# Mutating a nanobody against a mycobacterial DUF4189 protein

The starting design is a 118-residue nanobody that the prediction cannot place reliably on its target, a DUF4189 domain-containing protein from Mycobacterium. All structures and binding effects described here are computed, and none is an experimental finding.

Target sequence: MTTTFRRRASLAVAGLATAAALTGVFSPRAVAIGNGPLPELPIPPPIRYGAIAVAPDSAAAKTRNHRTRASAESAALKKCGVTGCTVLSSFTQCGAVAHDGITLQGGTGPTRAAAEDDALTRLGGGRIITWACN

Starting nanobody: QVQLVESGGGLVQAGGSLRLSCVVSGSEFFIRAVGWYRQAPGKQRELVAAIGSLGTTYYVDSVKGRFTISKDNAKKTVYLQMNSLKPEDTADYFCNLSKRFSSLDGVWGQGTQVTVSS

In silico complex, binder last:
């Protein structure tokens, strides 16, 4: 994806003067007013959120591609569906959960491998029980 | 914030029983270990029993067969059932929430006193 930045030179008014009924005296407003076309800034992709919730028996529920962090987490808890379900990873790219027989630990990262490594490093060992990516 | 509240301590005769409770606020209860520790006067705080996030238990040798640790996920509570109590079990008992057994870094409760009379 090529990133092109352009600055509008100056055009402050077109949206106001509308109106419409005045088309007879000017060119199309979008073109003739100010220093040129609209900004050329690329629209960044919208941020998406996912979450992993884990039940006390190690069953996992995962959500991906939610528009907000809260929605991803709430949906993961709902899918998990039992007392003690806990969100262990809340991610924009990838998430993972590790377990060592004593505690659970989540991780995140830009890739599956990075998220898994993050979870294992934070836990200090153990094994991956689940992962998800948006 | 995570808070731990102990209860159930008191005075009991040797051979008696007590059940301690540790109520944990918040969802960290489900993913961390909970340990019961004790500290007798003039001694260092020591681990007594612990329970992992998925129910694995540990006991020090001096309490095996007499003490039982358990948890109730619905109440976010960890119990220490203490049977066949001896005067040497006299101590302040504390619960701790941490990533590992025998960790001093976790969140502590305020403690509950257990006194075992002969």
């Amino acid at each position: 994806m090529t990133t092109t930045f352009r600055r509008r030179a100056s055009l402050a008014v077109a949206g106001l003067a509308t109106a419409a009924a005045l088309t007879g005296v000017f060119s199309p407003r979008a073109v003739a007013i100010g220093n040129g076309p609209l900004p050329e800034l690329p629209i960044p992709p919208p941020i998406r959120y996912g979450a992993i919730a884990v039940a006390p028996d190690s069953a996992a529920a995962k959500t991906r591609n939610h528009r907000t962090r809260a929605s991803a987490e709430s949906a993961a808890l709902k899918k998990c569906g039992v007392t003690g379900c806990t969100v262990l990873s809340s991610f924009t790219q990838c998430g993972a959960v590790a377990h060592d027989g004593i505690t659970l630990q989540g991780g995140t990262g830009p890739t599956r491998a990075a998220a898994e490594d993050d979870a294992l490093t934070r836990l200090g060992g153990g094994r991956i029980i689940t992962w998800a990516c948006n | 914030q995570v808070q731990l509240v102990e209860s159930g301590g008191g005075l009991v005769q040797a051979g008696g029983s007590l059940r301690l409770s540790c109520v944990v606020s918040g969802s960290e209860f489900f993913i961390r270990a909970v340990g019961w520790y004790r500290q007798a006067p003039g001694k260092q705080r020591e681990l007594v029993a612990a329970i992992g996030s998925l129910g694995t238990t540990y006991y020090v040798d001096s309490v095996k067969g007499r003490f039982t640790i358990s948890k109730d996920n619905a109440k976010k509570t960890v119990y220490l059932q203490m049977n066949s109590l001896k005067p040497e079990d006299t101590a302040d008992y504390f619960c701790n929430l941490s990533k590992r057994f025998s960790s001093l870094d976790g969140v502590w409760g305020q403690g509950t006193q257990v006194t075992v009379s002969s």

Residues are numbered sequentially along each chain, without an antibody numbering scheme. Mutations are always in the nanobody, and each variant is compared with the parent, the best design so far.

## R32F/L54T/K99N

This variant changes one residue in each binding loop, CDR1, CDR2 and CDR3, none with an established contact. The combination is predicted to be harmful. Its placement stays uncertain, leaving no structural explanation.

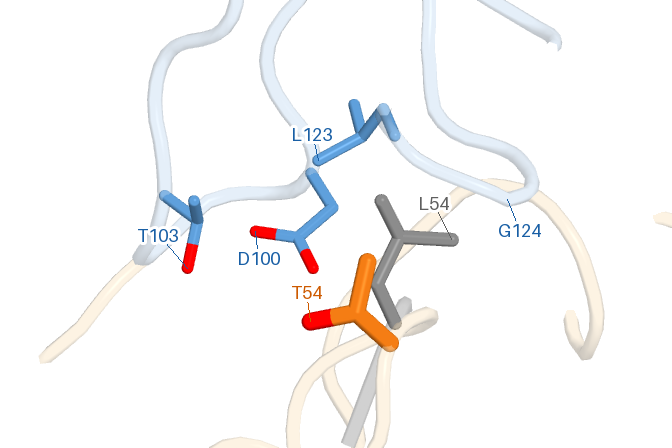
L54T near target D100, T103 and L123, with the parent laid onto the variant's pose; in close-ups, old side chains are gray, new ones orange and target residues blue. These views use one predicted model apiece and draw its polar contacts as dashes; the text goes by what most predictions agree on, which may be fewer bonds.

## F30Y/I31T

Two CDR1 residues without known partners become more polar, each acquiring a hydroxyl. Predicted binding is reduced, and again no dependable interface emerges.

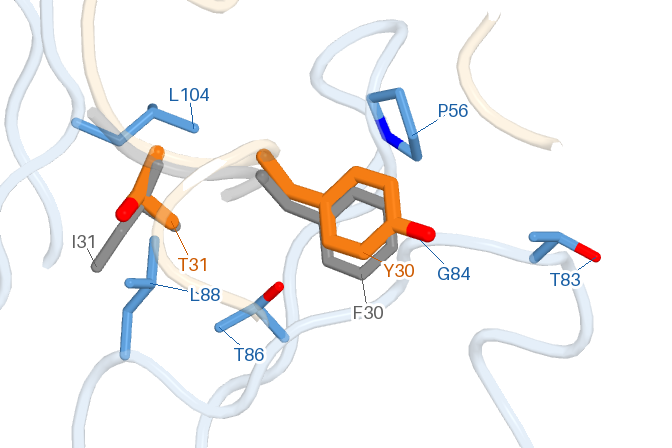
F30Y/I31T with target P56, G84, T86, L88 and L104.

## S98G

S98, in CDR3, has no defined contact and gives up its side chain. This is expected to reduce affinity. Glycine may loosen the loop, but the docking is too uncertain to tell.

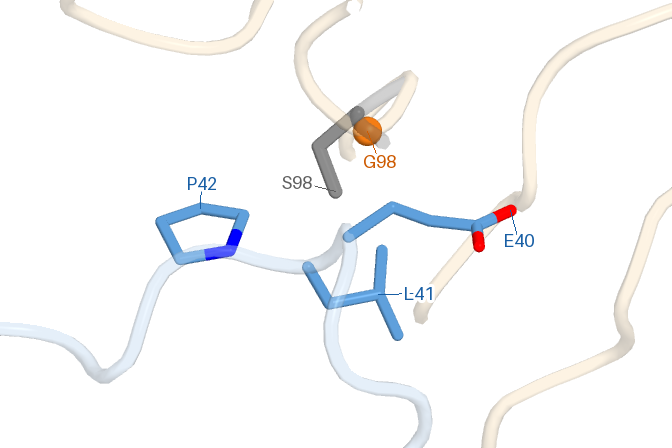
S98G near target E40, L41 and P42, with the parent laid onto the variant's pose.

## S53L

In CDR2, a small polar residue with no assigned partner becomes bulky and hydrophobic. The mutation is predicted to diminish binding, and the nanobody still has no settled position.

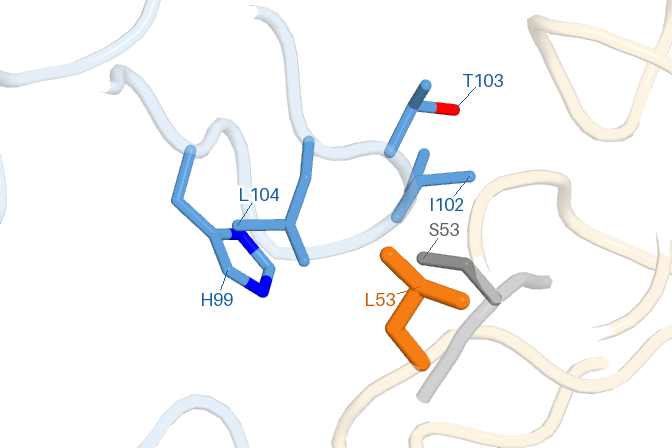
S53L with target H99, I102, T103 and L104.

## F30Y/S53A/R100K

These conservative mutations affect all three loops, at positions with no established contacts. Together they are predicted to boost binding, and the variant becomes the parent.

A defined interface now appears. Y30 rests against target G84, A53 forms a backbone-to-backbone hydrogen bond with target I102, and K100 makes a salt bridge with target D100. Glycine leaves room for a ring to approach, and lysine complements aspartate's charge, but no mutation can be credited individually.

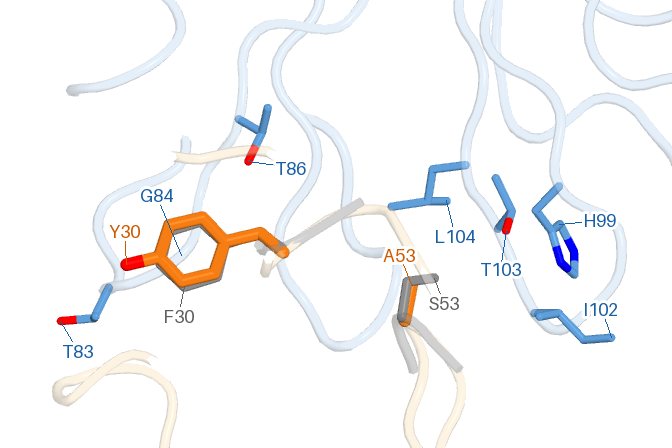
F30Y and S53A with target G84, T86, I102 and L104.

## I31T

I31 of CDR1 lies against target T86, L88 and L104, and its backbone hydrogen-bonds to that of L104. Threonine is predicted to be harmless, with no clear gain, so the parent stays. All these contacts persist, probably because threonine shares isoleucine's branched shape and the hydrogen bond needs no particular side chain.

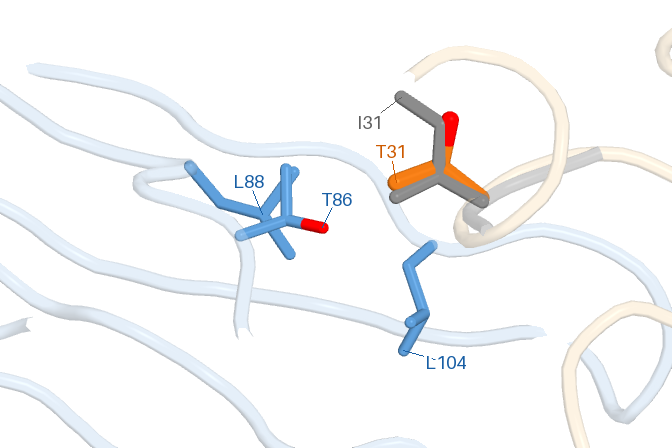
I31T with target T86, L88 and L104.

## Y30R

The CDR1 ring touching target G84 gives way to a flexible, positively charged side chain. Predicted binding is sharply reduced, and the nanobody can no longer be placed reliably. Arginine may be a poor substitute for a rigid aromatic face against glycine.

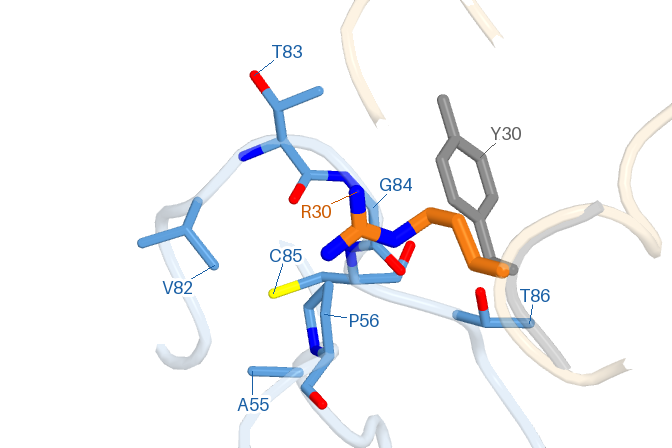
Y30R near target P56, T83 and G84, with the variant laid onto the parent's pose.

## Y30N/I31T/R32N

Three consecutive CDR1 residues change. Y30 touches target G84, I31 meets target T86, L88 and L104, and R32 contacts target T103 while hydrogen-bonding to the L104 backbone. The set is predicted to be harmful, and the docking becomes uncertain. Since I31T alone is tolerated, suspicion falls on the two asparagines, separately or together.

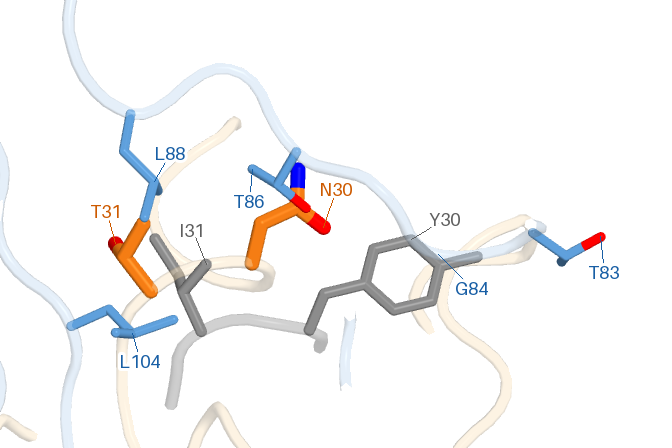
Y30N and I31T with target G84, T86, L88 and L104.

## I31T/K99F

I31T, at the target's T86/L88/L104 patch, is paired with a CDR3 mutation at K99, whose only contact is a backbone hydrogen bond to target T103. The pair is expected to enhance affinity, and both mutations are carried forward.

T31 preserves the isoleucine's contacts. F99 keeps the hydrogen bond and adds packing against target T103 and L123, although the nanobody's R32 loses its hold on target T103 and L104. Because I31T alone is neutral, the gain probably comes from phenylalanine covering nonpolar surface.

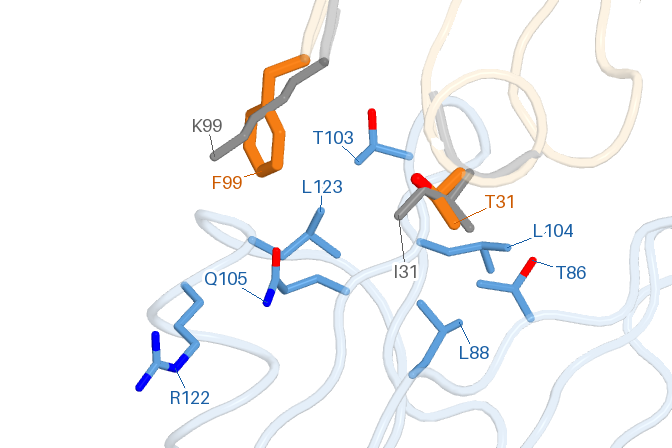
I31T/K99F with target T86, L88, T103, L104 and L123.

## Y30A/F101M

Two rings are replaced: Y30, beside target G84, and F101 of CDR3, against target I102. This is predicted to diminish binding severely. No dependable interface remains, consistent with a need for aromatic packing at one or both sites.

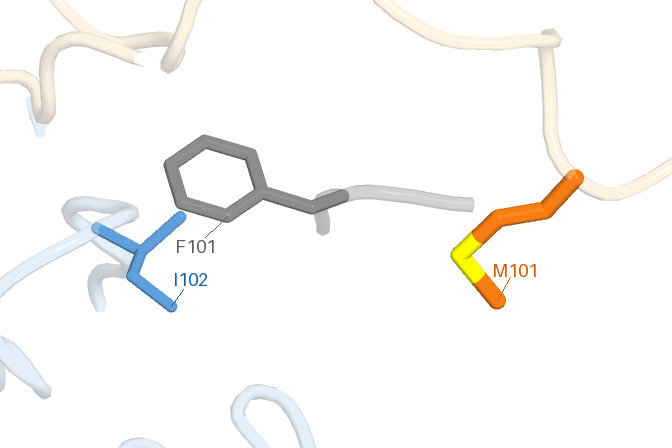
F101M near target I102, with the variant laid onto the parent's pose.

## F99Y

A hydroxyl is added to the CDR3 ring that contacts target T103 and L123. The change is predicted to be very harmful, and the nanobody's placement becomes doubtful. The ring's tip may lack room for a hydroxyl, or bury it without a hydrogen-bonding partner.

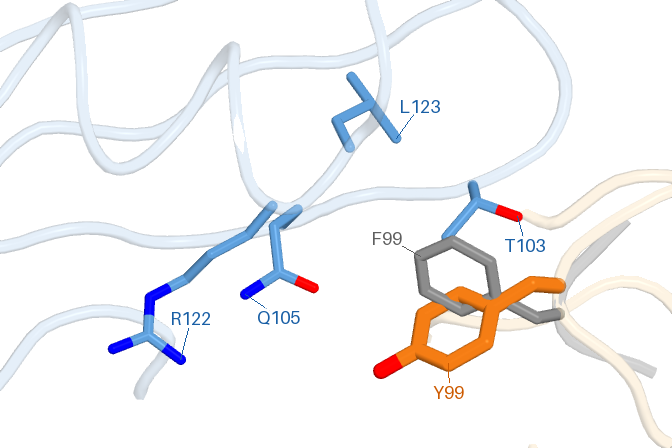
F99Y with target T103, Q105, R122 and L123.

## L54M

L54 of CDR2 touches target S58, H99 and L104. Methionine is similarly hydrophobic, but unbranched and more flexible. Predicted binding is greatly improved, making this variant the parent.

M54 retains only the H99 contact, while target P56 exchanges the nanobody's N73 for Y30 as its partner. These contacts do not readily explain so large a gain, though methionine may let the loops settle more favorably.

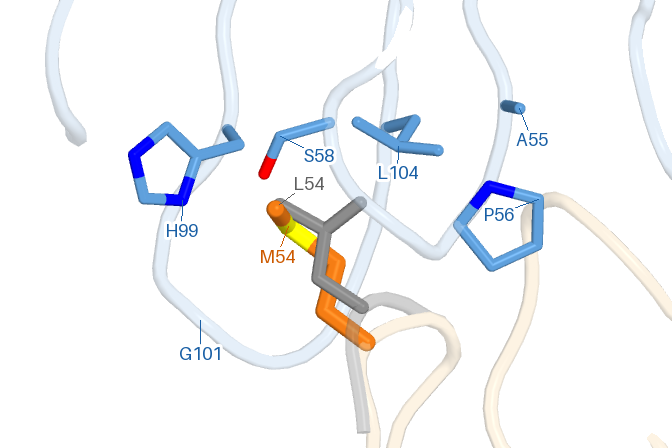
L54M with target P56, S58, H99, G101 and L104.

## T56R/Y58K

Two positive charges enter CDR2, where T56 hydrogen-bonds to the backbone of target G101 and Y58 has no persistent contact. The pair is predicted to be helpful, and both mutations are kept.

R56 trades the hydrogen bond for packing against target I102, and the nanobody's K100 gains contact with target T103. K58 stays free of the target. Arginine's long hydrocarbon stem plausibly suits isoleucine, but this variant cannot separate the two contributions.

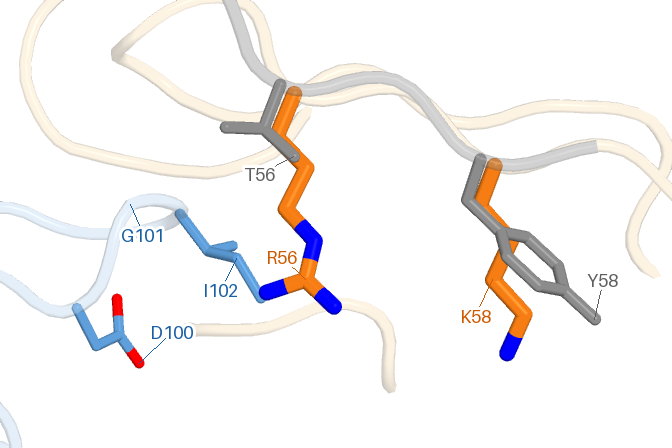
T56R/Y58K with target D100, G101 and I102.

## A53G/F101L

Both mutations affect partners of target I102: A53 bonds to its backbone, and F101 leans against it. The variant is expected to reduce affinity drastically, and its docking is unreliable. Glycine may loosen the CDR2 backbone, leucine may fit less well than a ring, or both.

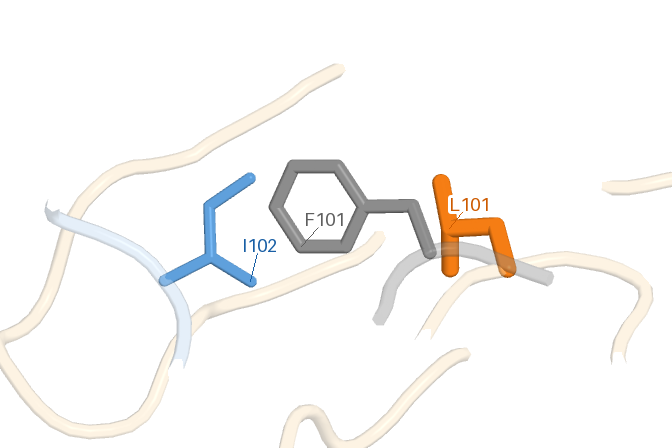
F101L near target I102, with the variant laid onto the parent's pose.

## Y30G

Y30, now touching both target P56 and G84, loses its entire side chain. Predicted binding is greatly reduced, and the defined interface disappears. As with arginine, the likely cost is the missing ring, perhaps compounded by a more flexible loop.

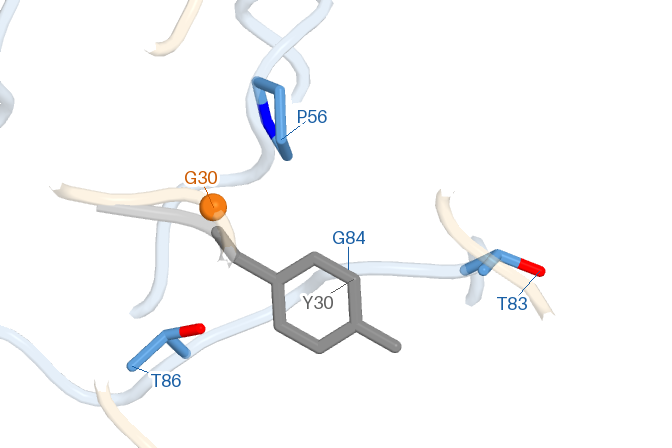
Y30G near target P56, T83 and G84, with the variant laid onto the parent's pose.

## R56G

This mutation strips away the CDR2 side chain lying against target I102. It is predicted to diminish binding.

G56 makes no lasting contact. In CDR3, F99 also loses a contact it has acquired with target Q105, and K100 loses its packing against target D100 and T103. The arginine therefore seems to help seat a neighboring loop as well as its own.

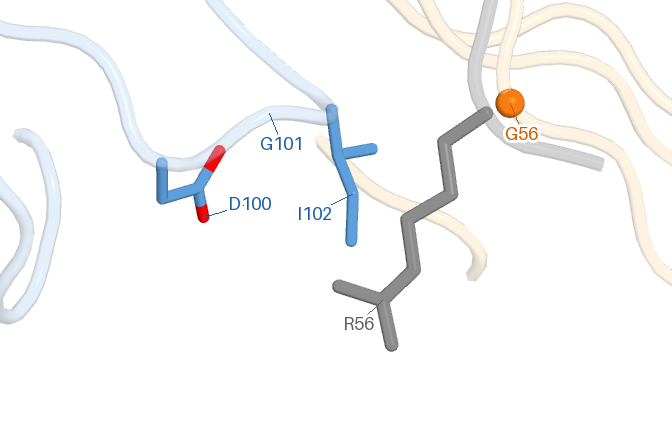
R56G with target D100, G101 and I102.

## Y30D

A short, negatively charged side chain replaces the ring against target P56 and G84. Aspartate is predicted to be very harmful, leaving the nanobody without a settled position. Since positive, negative and absent side chains all fare badly here, loss of aromatic packing is the simplest shared explanation.

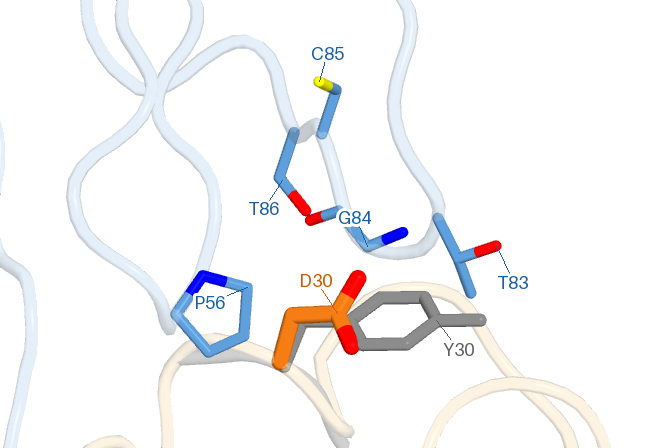
Y30D near target P56, T83 and G84, with the variant laid onto the parent's pose.

## F99E

F99 contacts target T103, Q105 and L123 and makes a backbone hydrogen bond to T103. Glutamate in its place is expected to reduce affinity steeply.

The hydrogen bond survives, but the packing does not. Elsewhere, M54 loses a contact it has acquired with target G101, and K100 no longer nestles against target D100 and T103. With lysine and tyrosine also less favorable, this site appears to prefer a wholly nonpolar ring.

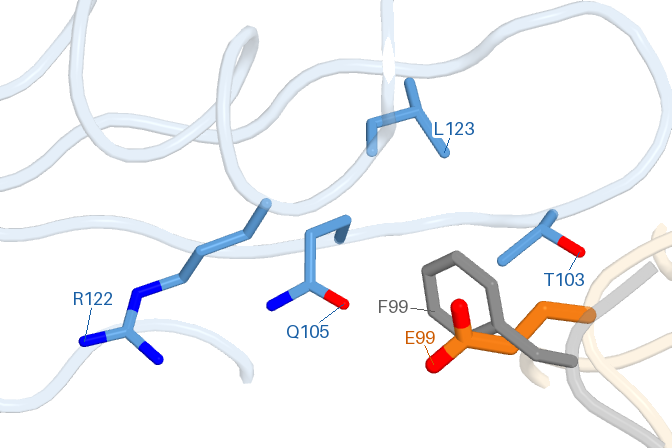
F99E with target T103, Q105, R122 and L123.

## The final design

The best design overall carries F30Y/I31T/S53A/L54M/T56R/Y58K/K99F/R100K. Its predicted binding is greatly improved over the start, and its interface is modelled with confidence.

Final nanobody: QVQLVESGGGLVQAGGSLRLSCVVSGSEFYTRAVGWYRQAPGKQRELVAAIGAMGRTKYVDSVKGRFTISKDNAKKTVYLQMNSLKPEDTADYFCNLSFKFSSLDGVWGQGTQVTVSS

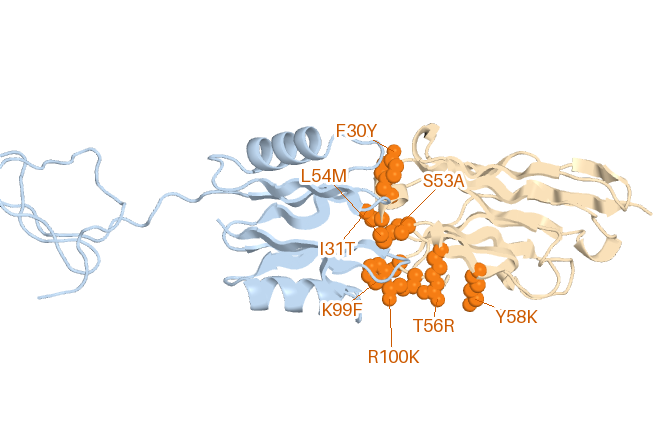
The final complex, with the target pale blue, the nanobody pale orange and side chains that differ from the start as orange spheres.

## What this target wants from a binder

The predictions favor a binder that grips the target's loop and strand from H99 to Q105. Backbone hydrogen bonds join nanobody T31, A53 and F99 to target L104, I102 and T103, respectively, and side chains pack around them.

The clearest preferences are for tyrosine at nanobody position 30, against target P56 and G84, and phenylalanine at 99, against target T103, Q105 and L123. Methionine is favored over leucine at 54, beside target H99 and G101. Position 31 accepts either isoleucine or threonine against target T86, L88 and L104, while the long side chain of R56 usefully reaches target I102.

Nanobody K100 pairs with target D100 and hydrogen-bonds to the target's L123 backbone, and A53 and F101 both engage target I102. These three look worth keeping, although the evidence comes mainly from combined mutations. K58 has no demonstrated role.

The predictions argue against small or charged residues at nanobody position 30, a hydroxyl or charge at 99, and glycine at 56. They also caution against replacing the ring at 101, since both variants that do so, each with a second mutation, suffer large predicted losses.